Mutating a minibinder against an iron-binding CDGSH zinc finger protein

The target was the iron-binding zinc finger CDGSH type domain-containing protein from Pseudomonadota.

Target sequence: MSEALVAQKGPYAVKVETGKRYTWCACGRSEGQPYCDGTHKTTDLRPVVYQAEKDTTVYFCGCKQTSTPPLCDGTHNTL

Starting binder sequence: SNGPPSEEEVAEYHRTLGRLARRSPEIRREVLALLERGILAPDLMQAILRRNGASEKDATRAVMAILFDPARAIAVLRQ

A model of the two together, with the target as the first chain:
């Protein structure tokens, strides 16, 4: 029931802005990847908030199987 | 678009990584050392690239090359 869907076999590169929050979809069902749109509520999976501490590019997990949510760790390469 | 990068886009990312490595022995050595140790840390890779002269755009492309195909990235860096 609570298995994440692979949204993409690779990260989403996002330019983040200091002080903004980015709510990462952990379930893979969102229509607005990589971000939560509320579809997780049909699952036991929960979104993860990333709060940007500097203006930079971050690499959000697309496969939803990362060991370091919400960020890509390369796990998609083993799928 | 927000879809996964095409094969051609991933190839362009690897060409970008190759250009950066040819211009900067530090990029080549430090990124390769991490990859050969199995360390796939996008924030660290990005920091190495940026402090050694890569633009934000080129650093993002190089990190995407690494994340989408780390074996190819190693091959490029060993050239």
């Amino acid at each position: 029931m609570s298995e994440a869907l692979v949204a993409q076999k690779g990260p989403y590169a996002v330019k983040v802005e200091t002080g903004k929050r980015y709510t990462w979809c952990a379930c893979g069902r969102s229509e607005g990847q990589p971000y939560c749109d509320g579809t997780h509520k049909t699952t036991d999976l929960r979104p993860v908030v990333y709060q940007a501490e500097k203006d930079t590019t971050v690499y959000f997990c697309g496969c939803k199987q990362t060991s370091t949510p919400p960020l890509c760790d390369g796990t998609h390469n083993t799928l | 678009s927000n879809g996964p990068p095409s094969e051609e886009e991933v190839a362009e990312y690897h060409r970008t990584l190759g250009r950066l490595a040819r211009r900067s022995p530090e990029i080549r050595r430090e990124v390769l050392a991490l990859l050969e140790r199995g360390i796939l840390a996008p924030d660290l890779m990005q920091a190495i690239l940026r402090r050694n002269g890569a633009s934000e755009k080129d650093a993002t492309r190089a990190v995407m090359a690494i994340l989408f195909d780390p074996a190819r990235a190693i091959a490029v860096l060993r050239q």

Every structure here was predicted, and every statement about binding was inferred from those models rather than measured.

The first trial made the binder mutation Phe68Gln, and predicted binding was far weaker. In the starting design, Phe68 on the fourth helix lay against Gly10 and Pro11 in a target loop. With glutamine there, the binder could no longer be placed reliably on the target. Glycine and proline offer a good resting surface for a flat aromatic ring, which a flexible polar amide probably could not replace. The starting design remained the incumbent, the best design so far.

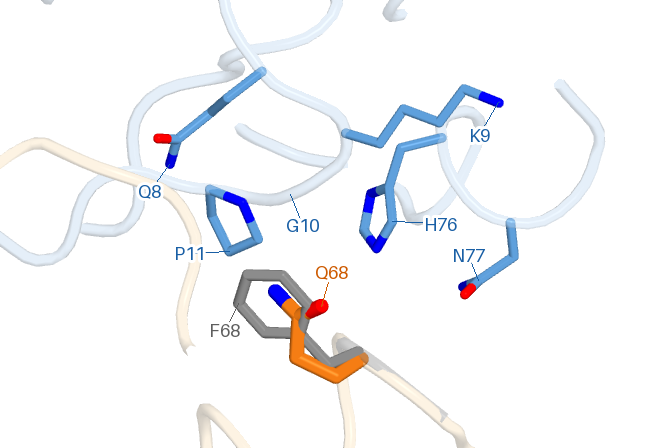
Phe68Gln, with the old side chain in gray, the new one in orange and target residues, including Gly10 and Pro11, in blue. These views use one predicted model apiece and draw its polar contacts as dashes; a bond that most other predictions lack is treated as absent in the text.

Leu67Met, in the same helix, was favored by the calculation in the second trial. Leucine had touched target Pro11, Tyr59 and Cys72, with backbone hydrogen bonds to His76 and Asn77. Methionine lay against Pro11 and His76 and kept the bond to His76. Elsewhere, binder Leu40 now met target Asn77, and binder Pro42 met target Cys72. The unbranched side chain may have let the binder settle more comfortably. This design became the incumbent.

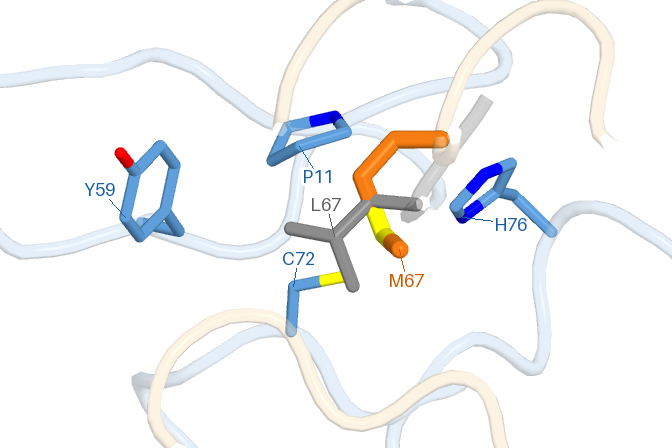
Leu67Met with target Pro11, Tyr59, Cys72 and His76.

The third trial combined Leu40His and Ala47Glu, which were predicted to be beneficial. In a binder loop, His40 preserved leucine's contact with target Asn77 and added a hydrogen bond, as a polar ring can with an amide. Position 47, on the third helix, had no lasting contact before or after. The new bond was the likelier explanation, although neither mutation was tested alone. Both were carried forward.

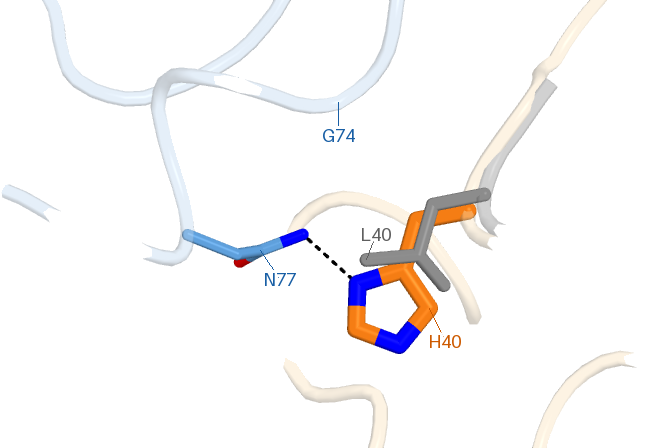
Leu40His with target Gly74 and Asn77.

In the fourth trial, His40Leu with Gln46Glu was strongly disfavored by the calculation. Leu40 gave up the hydrogen bond to target Asn77, though its backbone bonded to that of target Gly74. On the third helix, Glu46 kept glutamine's contacts with target Tyr59 but lost the bond to the backbone of target Thr57, perhaps because a carboxylate cannot donate a hydrogen bond. Either loss could have mattered, and the incumbent stood.

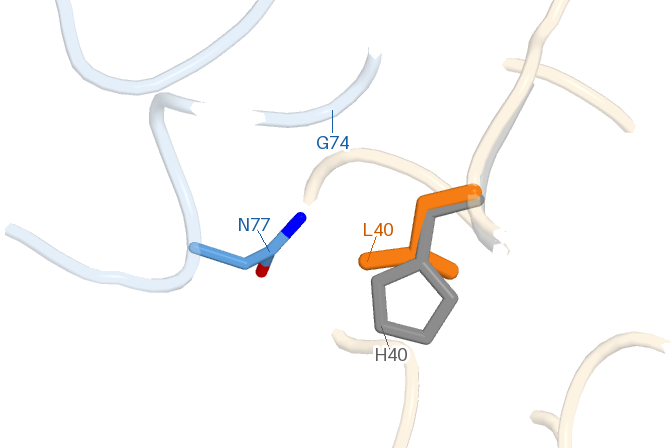
His40Leu beside target Gly74 and Asn77.

Pro42Phe and Glu56Leu made up the fifth trial and were predicted to be severely damaging. Binder Pro42, on the third helix, had nestled against target Tyr59 and Cys72, while binder Glu56, on the fourth, had hydrogen bonded to target Thr57. The mutant yielded no trustworthy model of the complex. A bulky ring may have crowded the proline's site, and a leucine side chain cannot hydrogen bond, but these effects could not be separated. Neither mutation was kept.

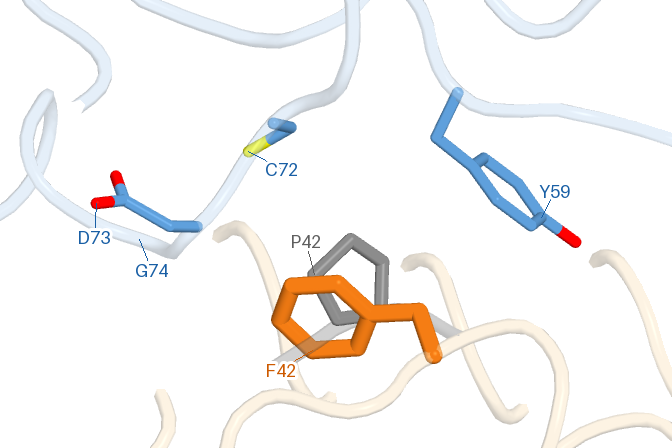
Pro42Phe with target Tyr59, Cys72, Asp73 and Gly74.

The sixth trial introduced Asp43Gln and Gln46His, and predicted binding was stronger. Asp43, on the third helix, had made no persistent contact, whereas Gln43 hydrogen bonded to the backbone of target Thr57 and Tyr59 and leaned on the tyrosine. His46 gave up glutamine's bond to the Thr57 backbone but rested against both residues and still bonded to Tyr59. Binder Thr60 also gained a bond to Thr57. The pair seemed to share the work, with an amide gripping the target strand's backbone and a ring lying alongside. Both mutations entered the incumbent.

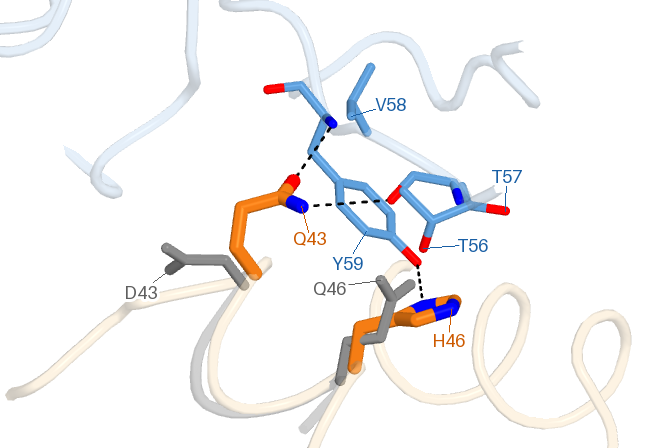
Asp43Gln and Gln46His along target Thr56, Thr57, Val58 and Tyr59.

With Gln43Val and Glu56Gln, the seventh trial gave much weaker predicted binding. Valine, having no polar side-chain atoms, lost the bonds to the target strand and only grazed Tyr59. Gln56 still bonded to target Thr57 but no longer to its backbone, and the bond from binder Thr60 disappeared. The thinning of this polar network probably explained the result, and the incumbent was retained.

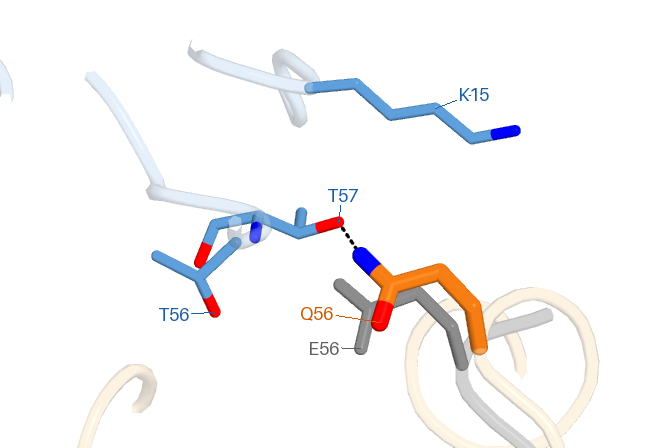
Glu56Gln near target Lys15, Thr56 and Thr57.

The eighth trial paired Asn2Asp with Met67Gln, a combination predicted to be deleterious. Near the binder's N terminus, Asn2 had brushed target Gln8, Tyr12 and Gln33, while Asp2 held no stable contact. Gln67 reproduced methionine's contacts with target Pro11 and His76, and binder Pro42 gained one with target Asp73. These small differences did not clearly explain the outcome. Both mutations were dropped.

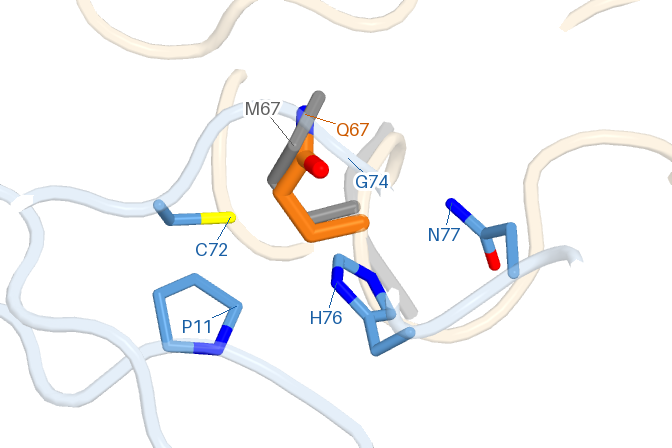
Met67Gln among target Pro11, Cys72, His76 and Asn77.

His40Ile and Phe68Trp, in the ninth trial, were disfavored by the calculation. Ile40 touched target Asp73 and Gly74 in place of Asn77, forfeiting histidine's hydrogen bond. Trp68 lay along target Gln8, Lys9 and Gly10 but left Pro11. The lost bond, the displaced ring or both may have been responsible, and the incumbent did not change.

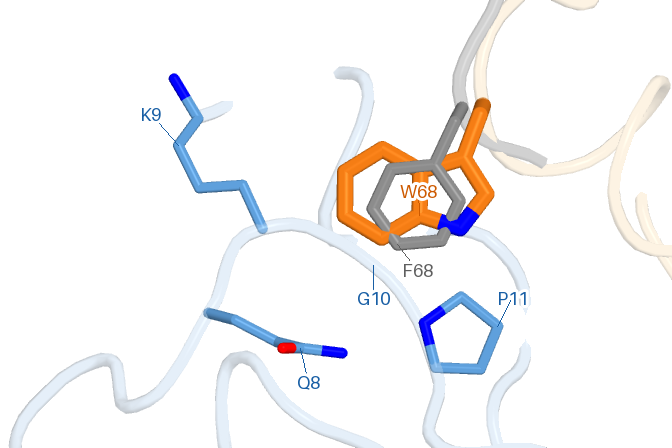
Phe68Trp with target Gln8, Lys9, Gly10 and Pro11.

The tenth trial made Gln43Asn and Met67Ser, which together were predicted to be neutral. The shorter Asn43 still reached the backbone of target Tyr59, though not that of Thr57. Ser67 stopped resting on target His76 but kept its backbone bond there and its contact with Pro11. Binder Thr60 switched its hydrogen bond from Thr57 to Tyr59, and binder Pro42 picked up target Asp73. These adjustments may have offset the losses. With no clear gain, the incumbent stayed.

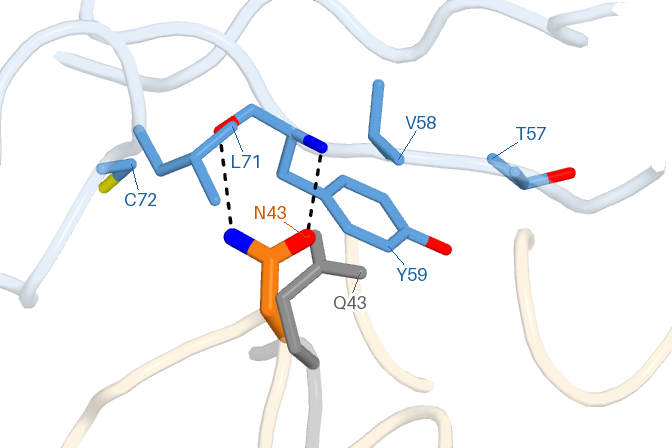
Gln43Asn with target Thr57, Val58, Tyr59 and Cys72.

Gln43Trp stood alone in the eleventh trial and weakened predicted binding. Despite its size, tryptophan only skimmed target Tyr59, and glutamine's bonds to the backbone of Thr57 and Tyr59 were gone. As a single mutation, this gave cleaner evidence that well-placed hydrogen bonding groups mattered more than bulk at position 43. The incumbent kept its glutamine.

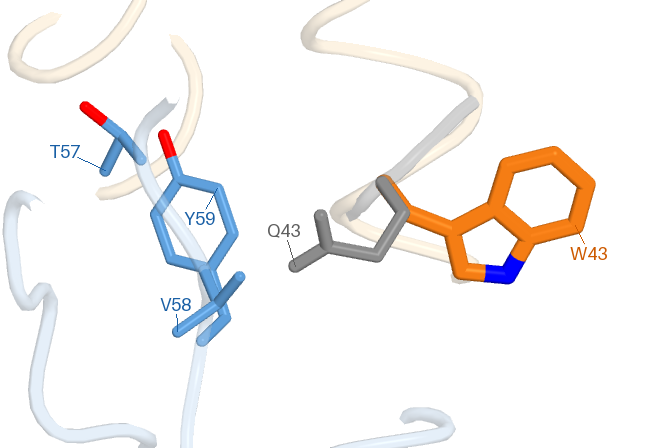
Gln43Trp beside target Thr57, Val58 and Tyr59.

In the twelfth trial, Pro4Ser with His46Trp was predicted to be highly deleterious. In the binder's N-terminal loop, Ser4 replaced proline's packing against target Gln8 with hydrogen bonds. Trp46 still covered target Thr57 and Tyr59 but bonded to Thr56 instead of Tyr59. Binder Glu56 and Thr60 lost their bonds to Thr57, although Glu56 gained a salt bridge with target Lys15 and binder Met64 reached target Pro11. The larger ring may have disturbed the network around Thr57 more than the new contacts could repay. The pair was discarded.

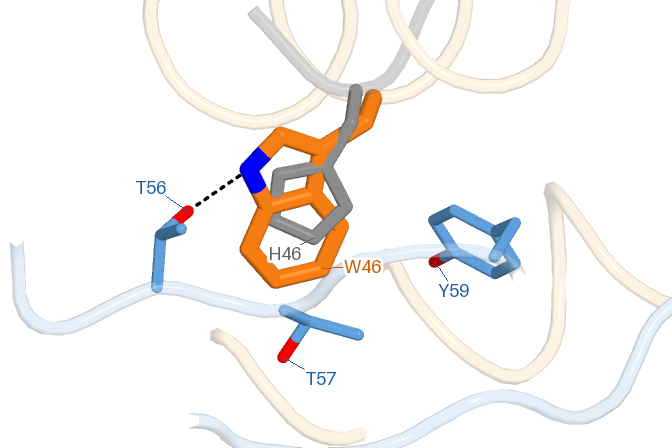
His46Trp with target Thr56, Thr57 and Tyr59.

The thirteenth trial tested His46Glu by itself, and the calculation disfavored it. Glutamate maintained the contacts with target Tyr59 but no longer touched Thr57. The effect spread, as binder Gln43 and Glu56 lost their bonds to the strand's backbone and Glu56 formed a salt bridge with target Lys15. Histidine therefore appeared to help hold its neighbors against the strand, and it remained in the incumbent.

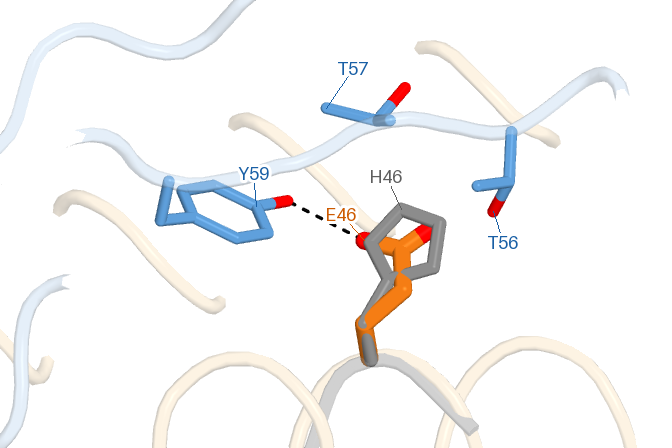
His46Glu beside target Thr56, Thr57 and Tyr59.

Thr60Val, in the fourteenth trial, left predicted binding about the same. On the fourth helix, the similarly shaped valine exchanged threonine's hydrogen bond to target Thr57 for simple packing. Binder His46 lost touch with Thr57, while the backbone of binder Met67 gained a bond to target Asn77. The hydroxyl at position 60 thus seemed dispensable, but the mutation was not adopted.

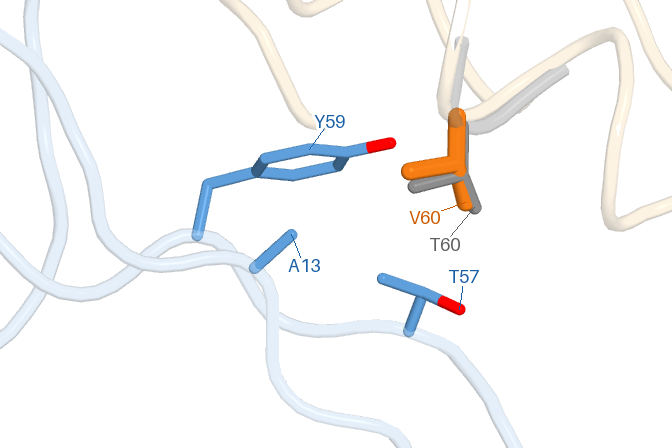
Thr60Val with target Ala13, Thr57 and Tyr59.

The fifteenth trial brought together Pro42Gln and Met67Gln, and predicted binding was far weaker. Each glutamine contacted the same target residues as its predecessor. The losses lay elsewhere: binder His40 and Pro70 stopped resting against target Asn77, and binder Gln43 lost its bond to the backbone of target Tyr59. Replacing a rigid proline may have shifted the fit, though Met67Gln had also appeared in an earlier disfavored pair. The incumbent was unchanged.

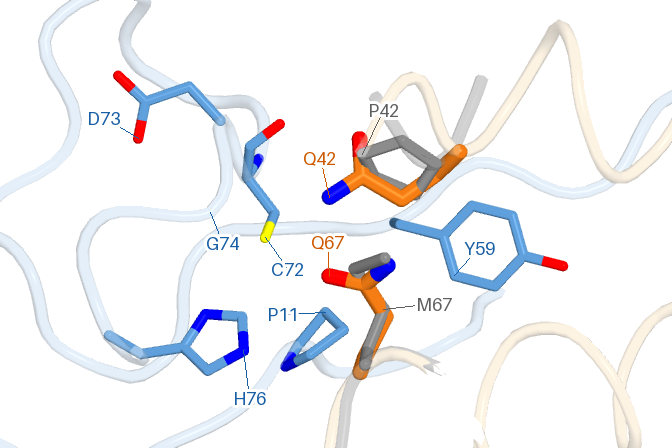
Pro42Gln and Met67Gln with target Pro11, Tyr59, Cys72 and His76.

Gln43Ala and Val63Ser, the sixteenth trial, were predicted to be very damaging. Alanine lost the hydrogen bonds to the target strand and scarcely reached Tyr59. On the fourth helix, Ser63 still touched that tyrosine, but offered less nonpolar surface than valine. The result fitted the apparent value of an amide at position 43, while the share due to Val63Ser remained unknown. Neither was carried forward.

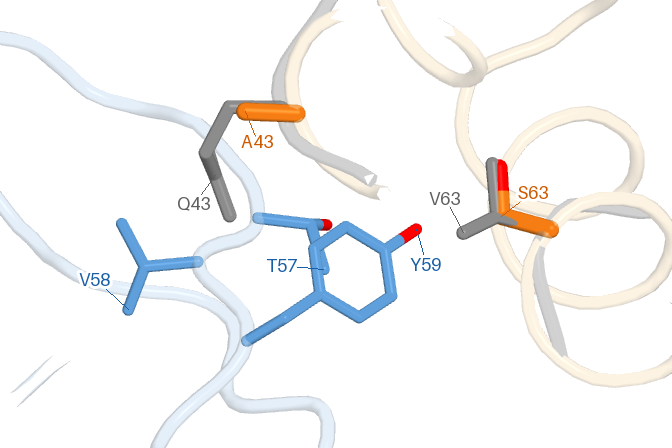
Gln43Ala and Val63Ser with target Thr57, Val58 and Tyr59.

The best design overall was the incumbent from the sixth trial, carrying Leu40His, Asp43Gln, Gln46His, Ala47Glu and Leu67Met. Its predicted binding was far stronger than that of the starting design, and its interface was modelled with confidence.

Final binder sequence: SNGPPSEEEVAEYHRTLGRLARRSPEIRREVLALLERGIHAPQLMHEILRRNGASEKDATRAVMAIMFDPARAIAVLRQ

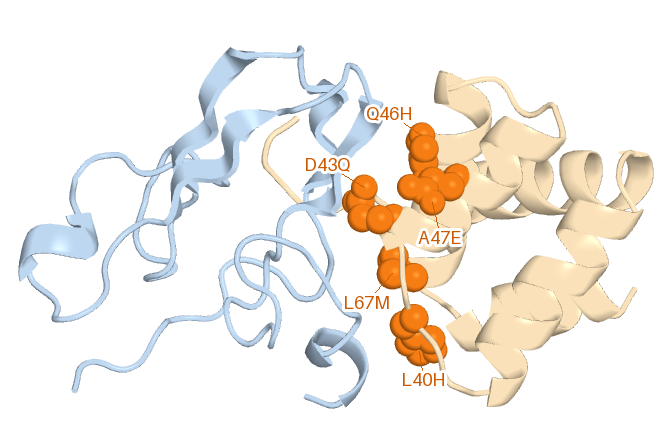
The whole final complex, with the target in pale blue, the binder in pale orange and the side chains that differ from the start as orange spheres.

Taken together, the predictions favored a binder that hydrogen bonded to the target strand at Thr57 and Tyr59 while surrounding the tyrosine. That meant an amide at binder position 43, either glutamine or, in one tolerated pair, asparagine, supported by histidine at 46 and glutamate at 56. Nonpolar Pro42, Val63 and Met64 completed the binder's cover of the tyrosine, although none was tested alone. Position 60 accepted threonine or valine, and Glu47 had no evident role at the interface.

Away from the strand, the models favored phenylalanine at binder position 68 over target Gly10 and Pro11, and a hydrogen bonding histidine at 40 facing target Asn77. At 67, methionine was preferred to leucine, but serine was tolerated alongside Asn43, so a large nonpolar side chain did not appear essential.

The clearest things to avoid, judging by single mutations, were glutamine at 68, tryptophan at 43 and glutamate at 46. Paired mutations argued less directly against aliphatic residues at 40, small nonpolar ones at 43, tryptophan at 46 or 68, serine at 63, glutamine at 67, and replacing Pro42 or Glu56. A new salt bridge to target Lys15 did not rescue predicted binding when it came at the expense of hydrogen bonds to the strand.